# Mutating a minibinder against a Myxococcota acyl carrier protein

Target, acyl carrier protein from Myxococcota: MQRSELFEMFQRMATEIAEKDFSGVTQDSNIQELGLDSLSTLELVGAMERELGVQIPDEQLVGIQTVGQLLELVENRMA

Starting minibinder, 67 residues: SERRRRIREKAERLVRSGDSPAEIRRRAARVVSYLQLKIEAAGGGEEAESLRQELDEFQEIFEALSA

The predicted pose of the binder on its target:
């Protein structure tokens, strides 16, 4: 799966979970500044894990700050 | 409050997910473990206190919905 497809999946799932528009997001966007609190972020990650069949260790999730960092973690688990 | 409402919505979505009771408990345990890790990473102060309140509220609401 290409990075652009993962990014679109992020936008779609984040929109559903947070009920707000994420069309202006970039990979440099800070996740907390987008309005995704800790529970929403974990819910989003869980949804991506289930869709893609991957599992991301929570220790790696704690340190992420940007959308691009999250997508990199997901890509690393898809290998 | 708005935070408590959001926490309730997430706990309700988990309880009503259609998963088995064991899987629901496993997913709730992941929320608790994740928040505990974030509290540890925050190292104290207002961020850690806010995360602690979020954890406590999630546990309270989840247990009430699961009773």
């Amino acid at each position: 799966m290409q990075r652009s497809e993962l990014f679109e999946m992020f936008q779609r799932m984040a929109t559903e979970i947070a009920e707000k528009d994420f069309s202006g997001v970039t990979q440099d966007s800070n996740i907390q500044e987008l309005g995704l609190d800790s529970l929403s972020t974990l819910e989003l990650v869980g949804a991506m894990e289930r869709e893609l069949g991957v599992q991301i260790p929570d220790e790696q999730l704690v340190g992420i700050q940007t959308v691009g960092q999250l997508l990199e973690l997901v890509e690393n688990r898809m290998a | 409050s708005e935070r408590r409402r959001r926490i309730r919505e997430k706990a309700e979505r988990l309880v009503r997910s259609g998963d088995s009771p064991a899987e629901i408990r496993r997913r709730a345990a992941r929320v608790v473990s994740y928040l505990q890790l974030k509290i540890e990473a925050a190292g104290g102060g207002e961020e850690a206190e806010s995360l602690r309140q979020e954890l406590d509220e999630f546990q309270e609401i989840f247990e009430a919905l699961s009773a």

Nothing was measured experimentally; all structures and binding effects were computational predictions.

## Variant 1: R27Q, L37E, E54M

Together, R27Q, L37E and E54M were predicted to weaken binding greatly. On binder helix 2, L37 had rested against target D58, E59 and V62; glutamate kept only V62, plausibly repelled by the acidic pair. R27Q and E54M removed like-charge pairings with target R50 and D37, but M54 gave up a hydrogen bond to the target L39 backbone. Binder K10 also lost target S40 and E43. The starting design remained the baseline.

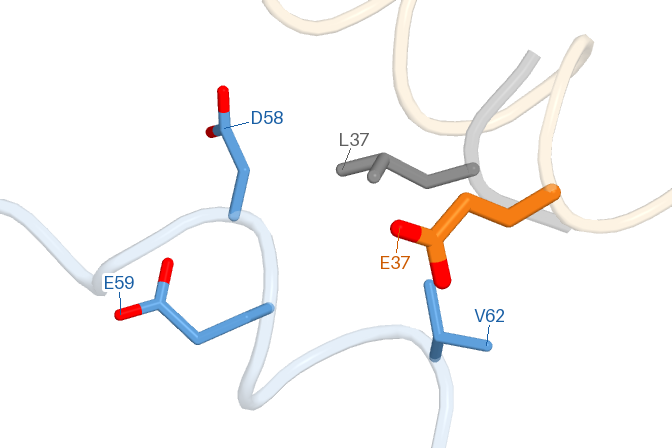
L37E beside target D58, E59 and V62, with the old side chain gray, the new one orange and target residues blue. In every panel, a dashed line is a polar contact in that particular model; some don't hold up in repeat predictions, and the text doesn't count them.

## Variant 2: R6K, L35A, L37Y, F58Y

Given R6K, L35A, L37Y and F58Y, the binder was expected to bind far worse. It could not be placed reliably, so its new contacts were unknown. Binder R6, L35 and F58 had only grazed the target, whereas L37 had sat against target D58, E59 and V62, making the bulky tyrosine there one suspect. The baseline stood.

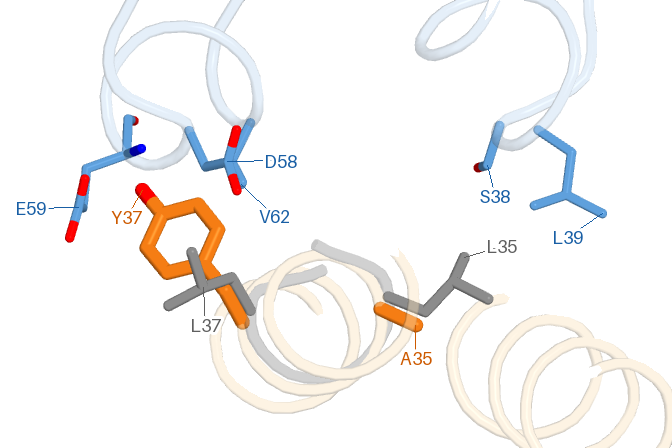
L37Y and L35A laid onto the earlier design's pose, near target S38, L39, D58, E59 and V62.

## Variant 3: V31A, S33R

With V31A and S33R introduced on helix 2, the computed verdict was improvement. Binder V31 had pressed against target L42, while alanine only brushed target L39 and L42. Binder L35 gained contact with target L39, perhaps because the smaller neighbour let the helix settle differently. R33 found no lasting partner, though its charge may have suited this acidic target. Binder K10 lost its salt bridge to target E43, and binder Y34 lost target D58. Both mutations entered the baseline.

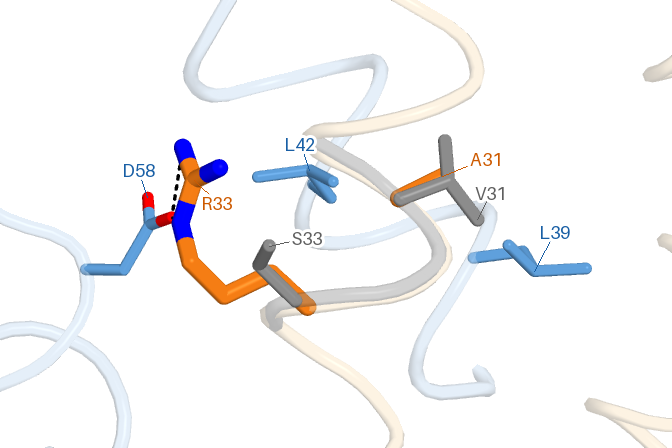
V31A and S33R with target L39, L42 and D58.

## Variant 4: R30E, A31G, Y34F

With R30E, A31G and Y34F, the target was predicted to be held much more weakly. On helix 2, R30 had formed salt bridges with target E49 and D58, hydrogen-bonded to the I56 backbone and leaned on L42. Glutamate lost all of this and put negative charge near target D58, probably the main cost. Binder F34 traded target V62 for D58, binder G31 kept only light contact, and binder I7 left target L39. Nothing was carried forward.

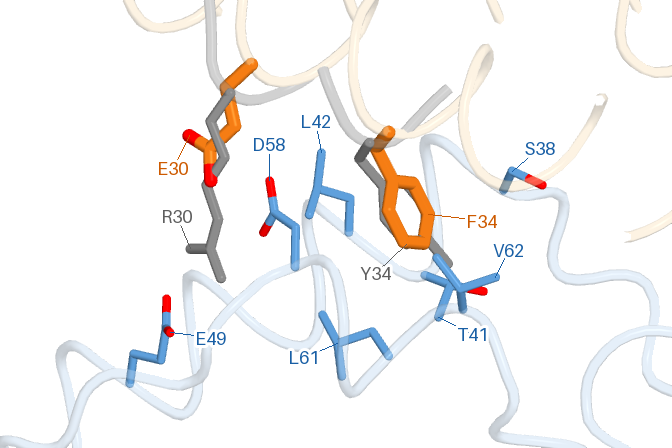
Y34F and R30E with target S38, L42, E49, D58, L61 and V62.

## Variant 5: Y34W, E54K, F58W

Introduced into the baseline, Y34W, E54K and F58W produced a large loss in predicted binding and were dropped. Binder Y34 had lain among target S38, L42, L61 and V62, while E54 and F58 on helix 3 had met target L39. The tryptophans may have been too large, but no dependable binding geometry emerged to show the cause.

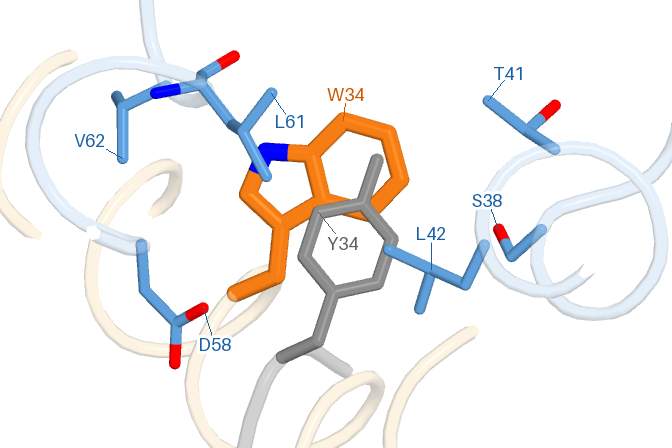
Y34W with target S38, L42, L61 and V62.

## Variant 6: A11V, Y34F, E54T, I61L

Judged against the baseline, A11V, Y34F, E54T and I61L conferred improved predicted binding. Binder F34 kept tyrosine's contacts with target S38, L42, L61 and V62, so the hydroxyl appeared dispensable. T54 stayed against target L39, losing the backbone hydrogen bond but also the negative charge near target D37, possibly a favorable trade. Binder V11 and L61 made no persistent target contact. All four joined the baseline, with their separate contributions unresolved.

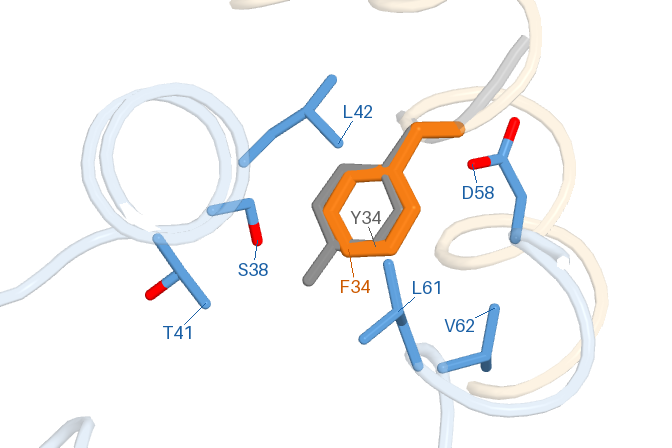
Y34F among target S38, L42, L61 and V62.

## Variant 7: R33F, K38P

R33F and K38P sharply weakened modelled binding, and no trustworthy complex was obtained. Binder R33 had only skimmed target D58, while binder K38 had rested on target V62. Proline lacks the backbone NH that helical hydrogen bonding needs, so it may have distorted helix 2, which supplied much of the interface. The baseline was unchanged.

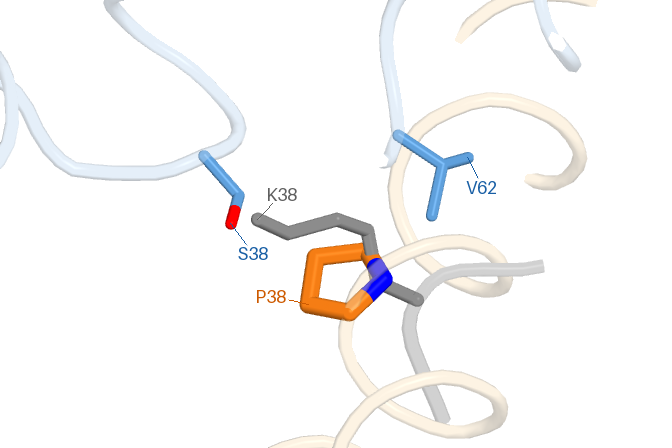
K38P laid onto the earlier design's pose, near target S38 and V62.

## Variant 8: I7L, A31Q, L37S, F58L

Given I7L, A31Q, L37S and F58L, the binder was predicted to bind far worse. Small, polar S37 lost target D58 and E59 and scarcely reached V62. Binder Q31 made fuller contact with target L39 and L42, but binder L7 and T54 loosened from L39, although L58 held on. New contacts from binder K38 to target S38 and the V62 backbone apparently did not compensate. The set was discarded.

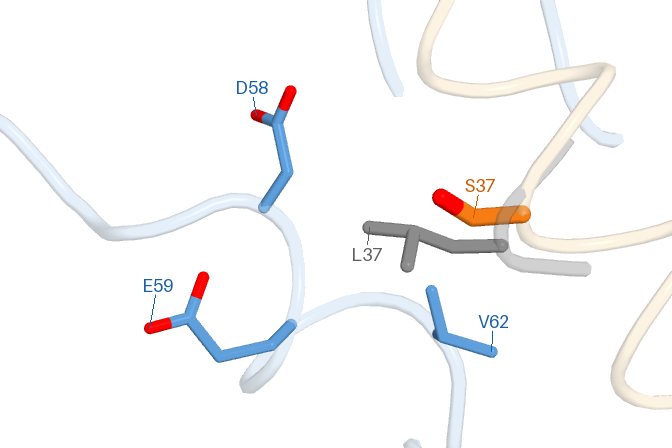
L37S with target D58, E59 and V62.

## Variant 9: K10F, R13H

With K10F and R13H introduced on helix 1, the predicted verdict was impairment. Binder K10 had touched target L39 and hydrogen-bonded to S40; phenylalanine lay against target L39 and E43 but could not supply that bond. H13 lost arginine's salt bridge to target E43, and binder F58 slipped off target L39. The missing polar links were a likely cause, and neither mutation was kept.

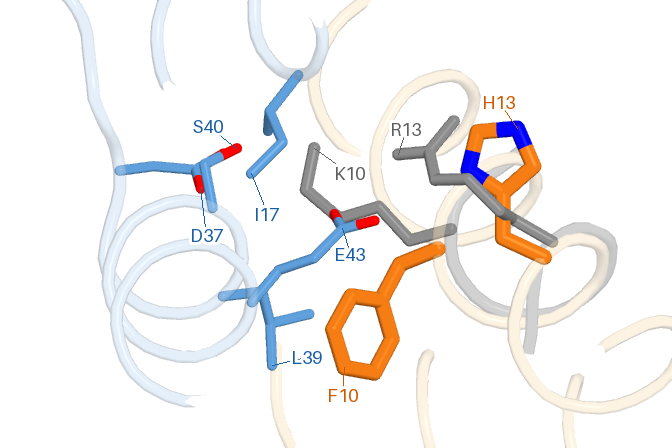
K10F and R13H with target L39, S40 and E43.

## Variant 10: K10L, F34L

With K10L and F34L, the target was expected to be held more weakly. Binder L10 retained target L39 but lost the S40 hydrogen bond. Binder L34 reached target L42 and L61 but, unlike the broader ring, not S38 or V62. Hydrophobic character alone seemed insufficient at one or both sites. The baseline stayed.

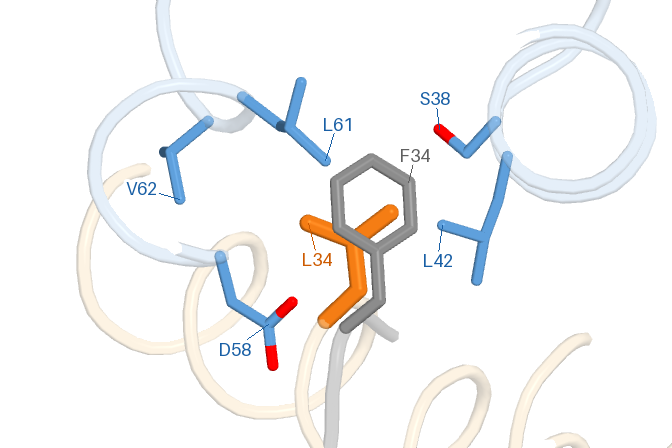
F34L with target S38, L42, L61 and V62.

## Variant 11: R6L, R13Q, R33I, L37F

Added to the baseline, R6L, R13Q, R33I and L37F produced a large computed loss in binding. Binder F37 kept only target V62, suggesting that leucine's shape mattered, and neutral Q13 lost the salt bridge to target E43. Binder positions 6 and 33 were marginal before and after. Elsewhere, binder L35 and K38 lost target L39 and V62 respectively, while binder K10 and R30 gained target E43 and L61. None of the mutations was retained.

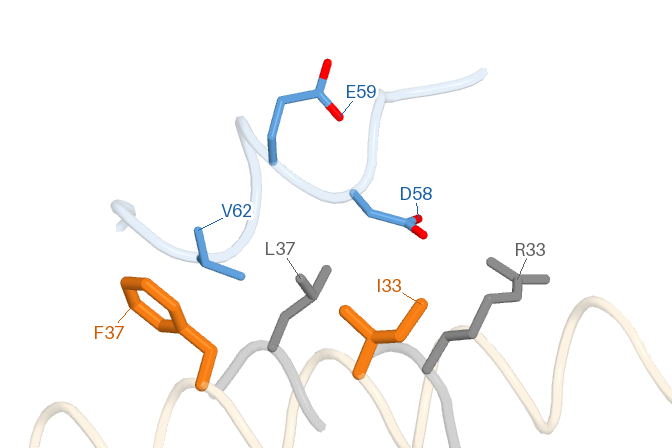
L37F and R33I with target D58, E59 and V62.

## Variant 12: I7V, R25E, E46A

Compared with the baseline, I7V, R25E and E46A conferred essentially no change in predicted binding. The shorter V7 on helix 1 drew back from target L39, and binder positions 25 and 46 had no stable target contact in either form. Close packing at position 7 thus seemed nonessential. The baseline was left as it was.

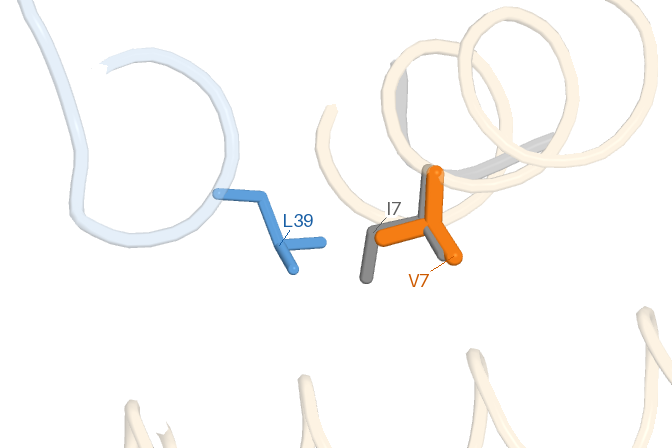
I7V beside target L39.

## Variant 13: K10Y, R27L, R33T, F58Y

K10Y, R27L, R33T and F58Y were predicted to weaken binding severely. Like phenylalanine earlier, binder Y10 met target L39 and E43 without bonding to S40. Binder Y58 largely withdrew from target L39, perhaps because its hydroxyl suited that nonpolar contact poorly. L27 removed the like charge near target R50 but gained no contact, and T33 remained marginal. The variant was set aside.

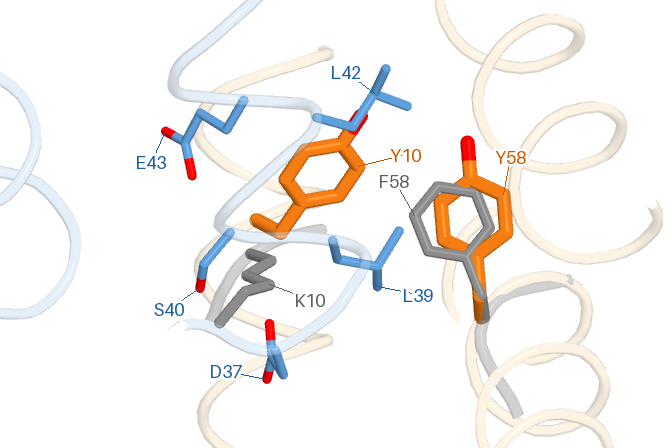
K10Y and F58Y with target L39, S40 and E43.

## Variant 14: R13K, D19L, G44S

Given R13K, D19L and G44S, the binder was expected to bind better. K13 preserved the salt bridge to target E43, and binder K10 now joined it, perhaps because the smaller lysine left room. Binder R27 and K38 also gained contact with target R50 and S38 respectively. L19 and S44 sat in binder loops without engaging the target, though indirect effects could not be excluded. This became the baseline.

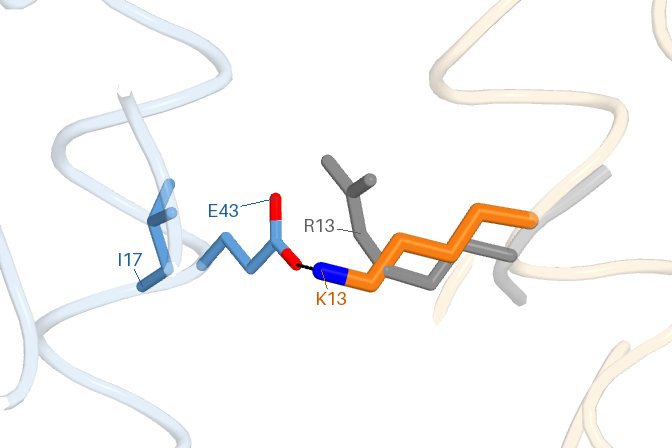
R13K with target I17 and E43.

## Variant 15: K10H, R30K, A31G

With K10H, R30K and A31G introduced, the computed verdict was severe impairment. The binder's placement was too uncertain to read contacts. Lysine at 30 may have been unable to span target E49, D58 and the I56 backbone as arginine had. Mostly neutral histidine would poorly replace the K10 salt bridge to target E43, and glycine could have destabilized helix 2. The baseline held.

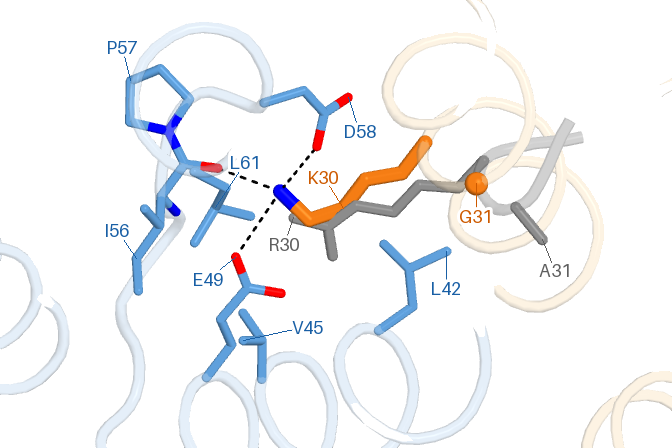
R30K and A31G with target L42, E49, I56 and D58.

## Variant 16: R27W, A31I, F34M

With R27W, A31I and F34M, the target was modelled as held far more weakly. Binder W27 and I31 both settled against target L42, with W27 also reaching G46, while binder M34 exchanged target S38 for D58. Further along helix 2, binder L35, L37 and K38 lost target L39, E59 and V62 respectively. The added bulk may have shifted the helix. These mutations were dropped.

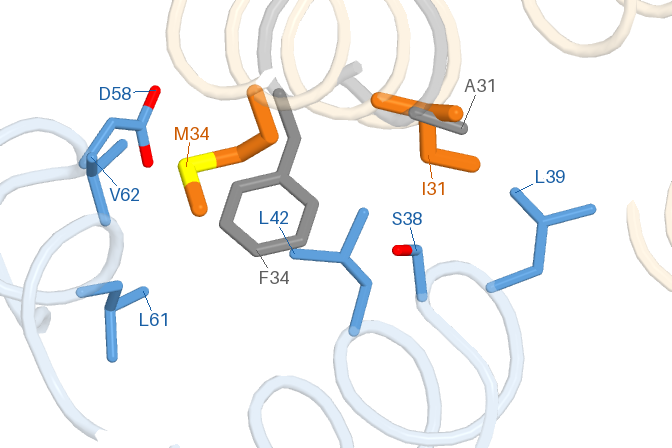
F34M and A31I with target S38, L39, L42, D58, L61 and V62.

## Variant 17: K10I, K13R, L37M, L51K

Placed in the baseline, K10I, K13R, L37M and L51K produced a loss in predicted binding. Binder R13 and M37 preserved their predecessors' contacts, and K51 only grazed target Q32 and S38. Binder I10 kept target L39 but lost S40 and E43, the likeliest cost. Binder E9 also came near the like-charged target E19, although binder I7 and K38 gained contacts. The baseline was retained.

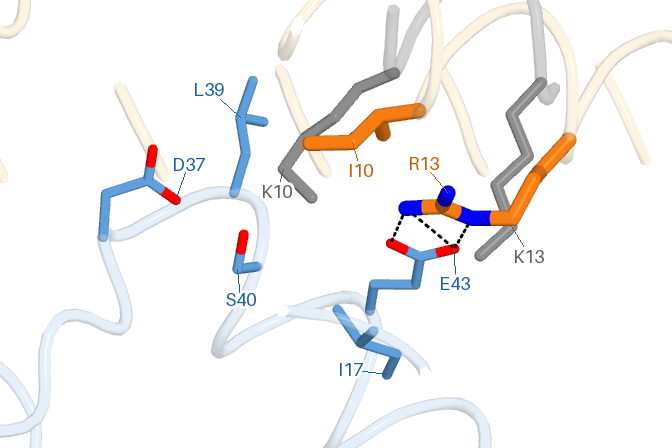
K10I and K13R with target L39, S40 and E43.

## The resulting design

The best design overall was variant 14: SERRRRIREKVEKLVRSGLSPAEIRRRAARAVRFLQLKIEAAGSGEEAESLRQTLDEFQELFEALSA

It carried A11V, R13K, D19L, V31A, S33R, Y34F, G44S, E54T and I61L. It was predicted to bind far better than the start, through a confidently modelled interface.

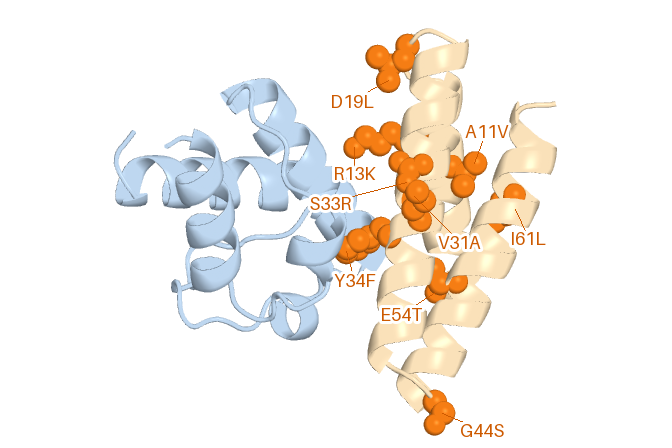
The whole final complex, with the target pale blue, the binder pale orange and side chains that differ from the start as orange spheres.

## What the predictions favored

The predictions favored nonpolar coverage of target L39, L42, L61 and V62. On binder helix 2, this meant a phenyl ring at 34, leucines at 35 and 37, and a small alanine at 31. Methionine preserved the contacts at 37, whereas glutamate, serine and phenylalanine did not. From helix 3, F58 and an uncharged T54 met target L39.

Around that core they favored positive side chains on the binder: arginine at 30 for target E49, D58 and the I56 backbone, lysine at 10 for target S40 and E43, and lysine or arginine at 13 for target E43. Binder K38 lay against target S38 and V62.

They disfavored variants that replaced binder K10 or R30, added bulk at 31, put glycine or proline in helix 2, or used tryptophan at 34 and 58. Because mutations always came in groups, each single-position preference remained an inference.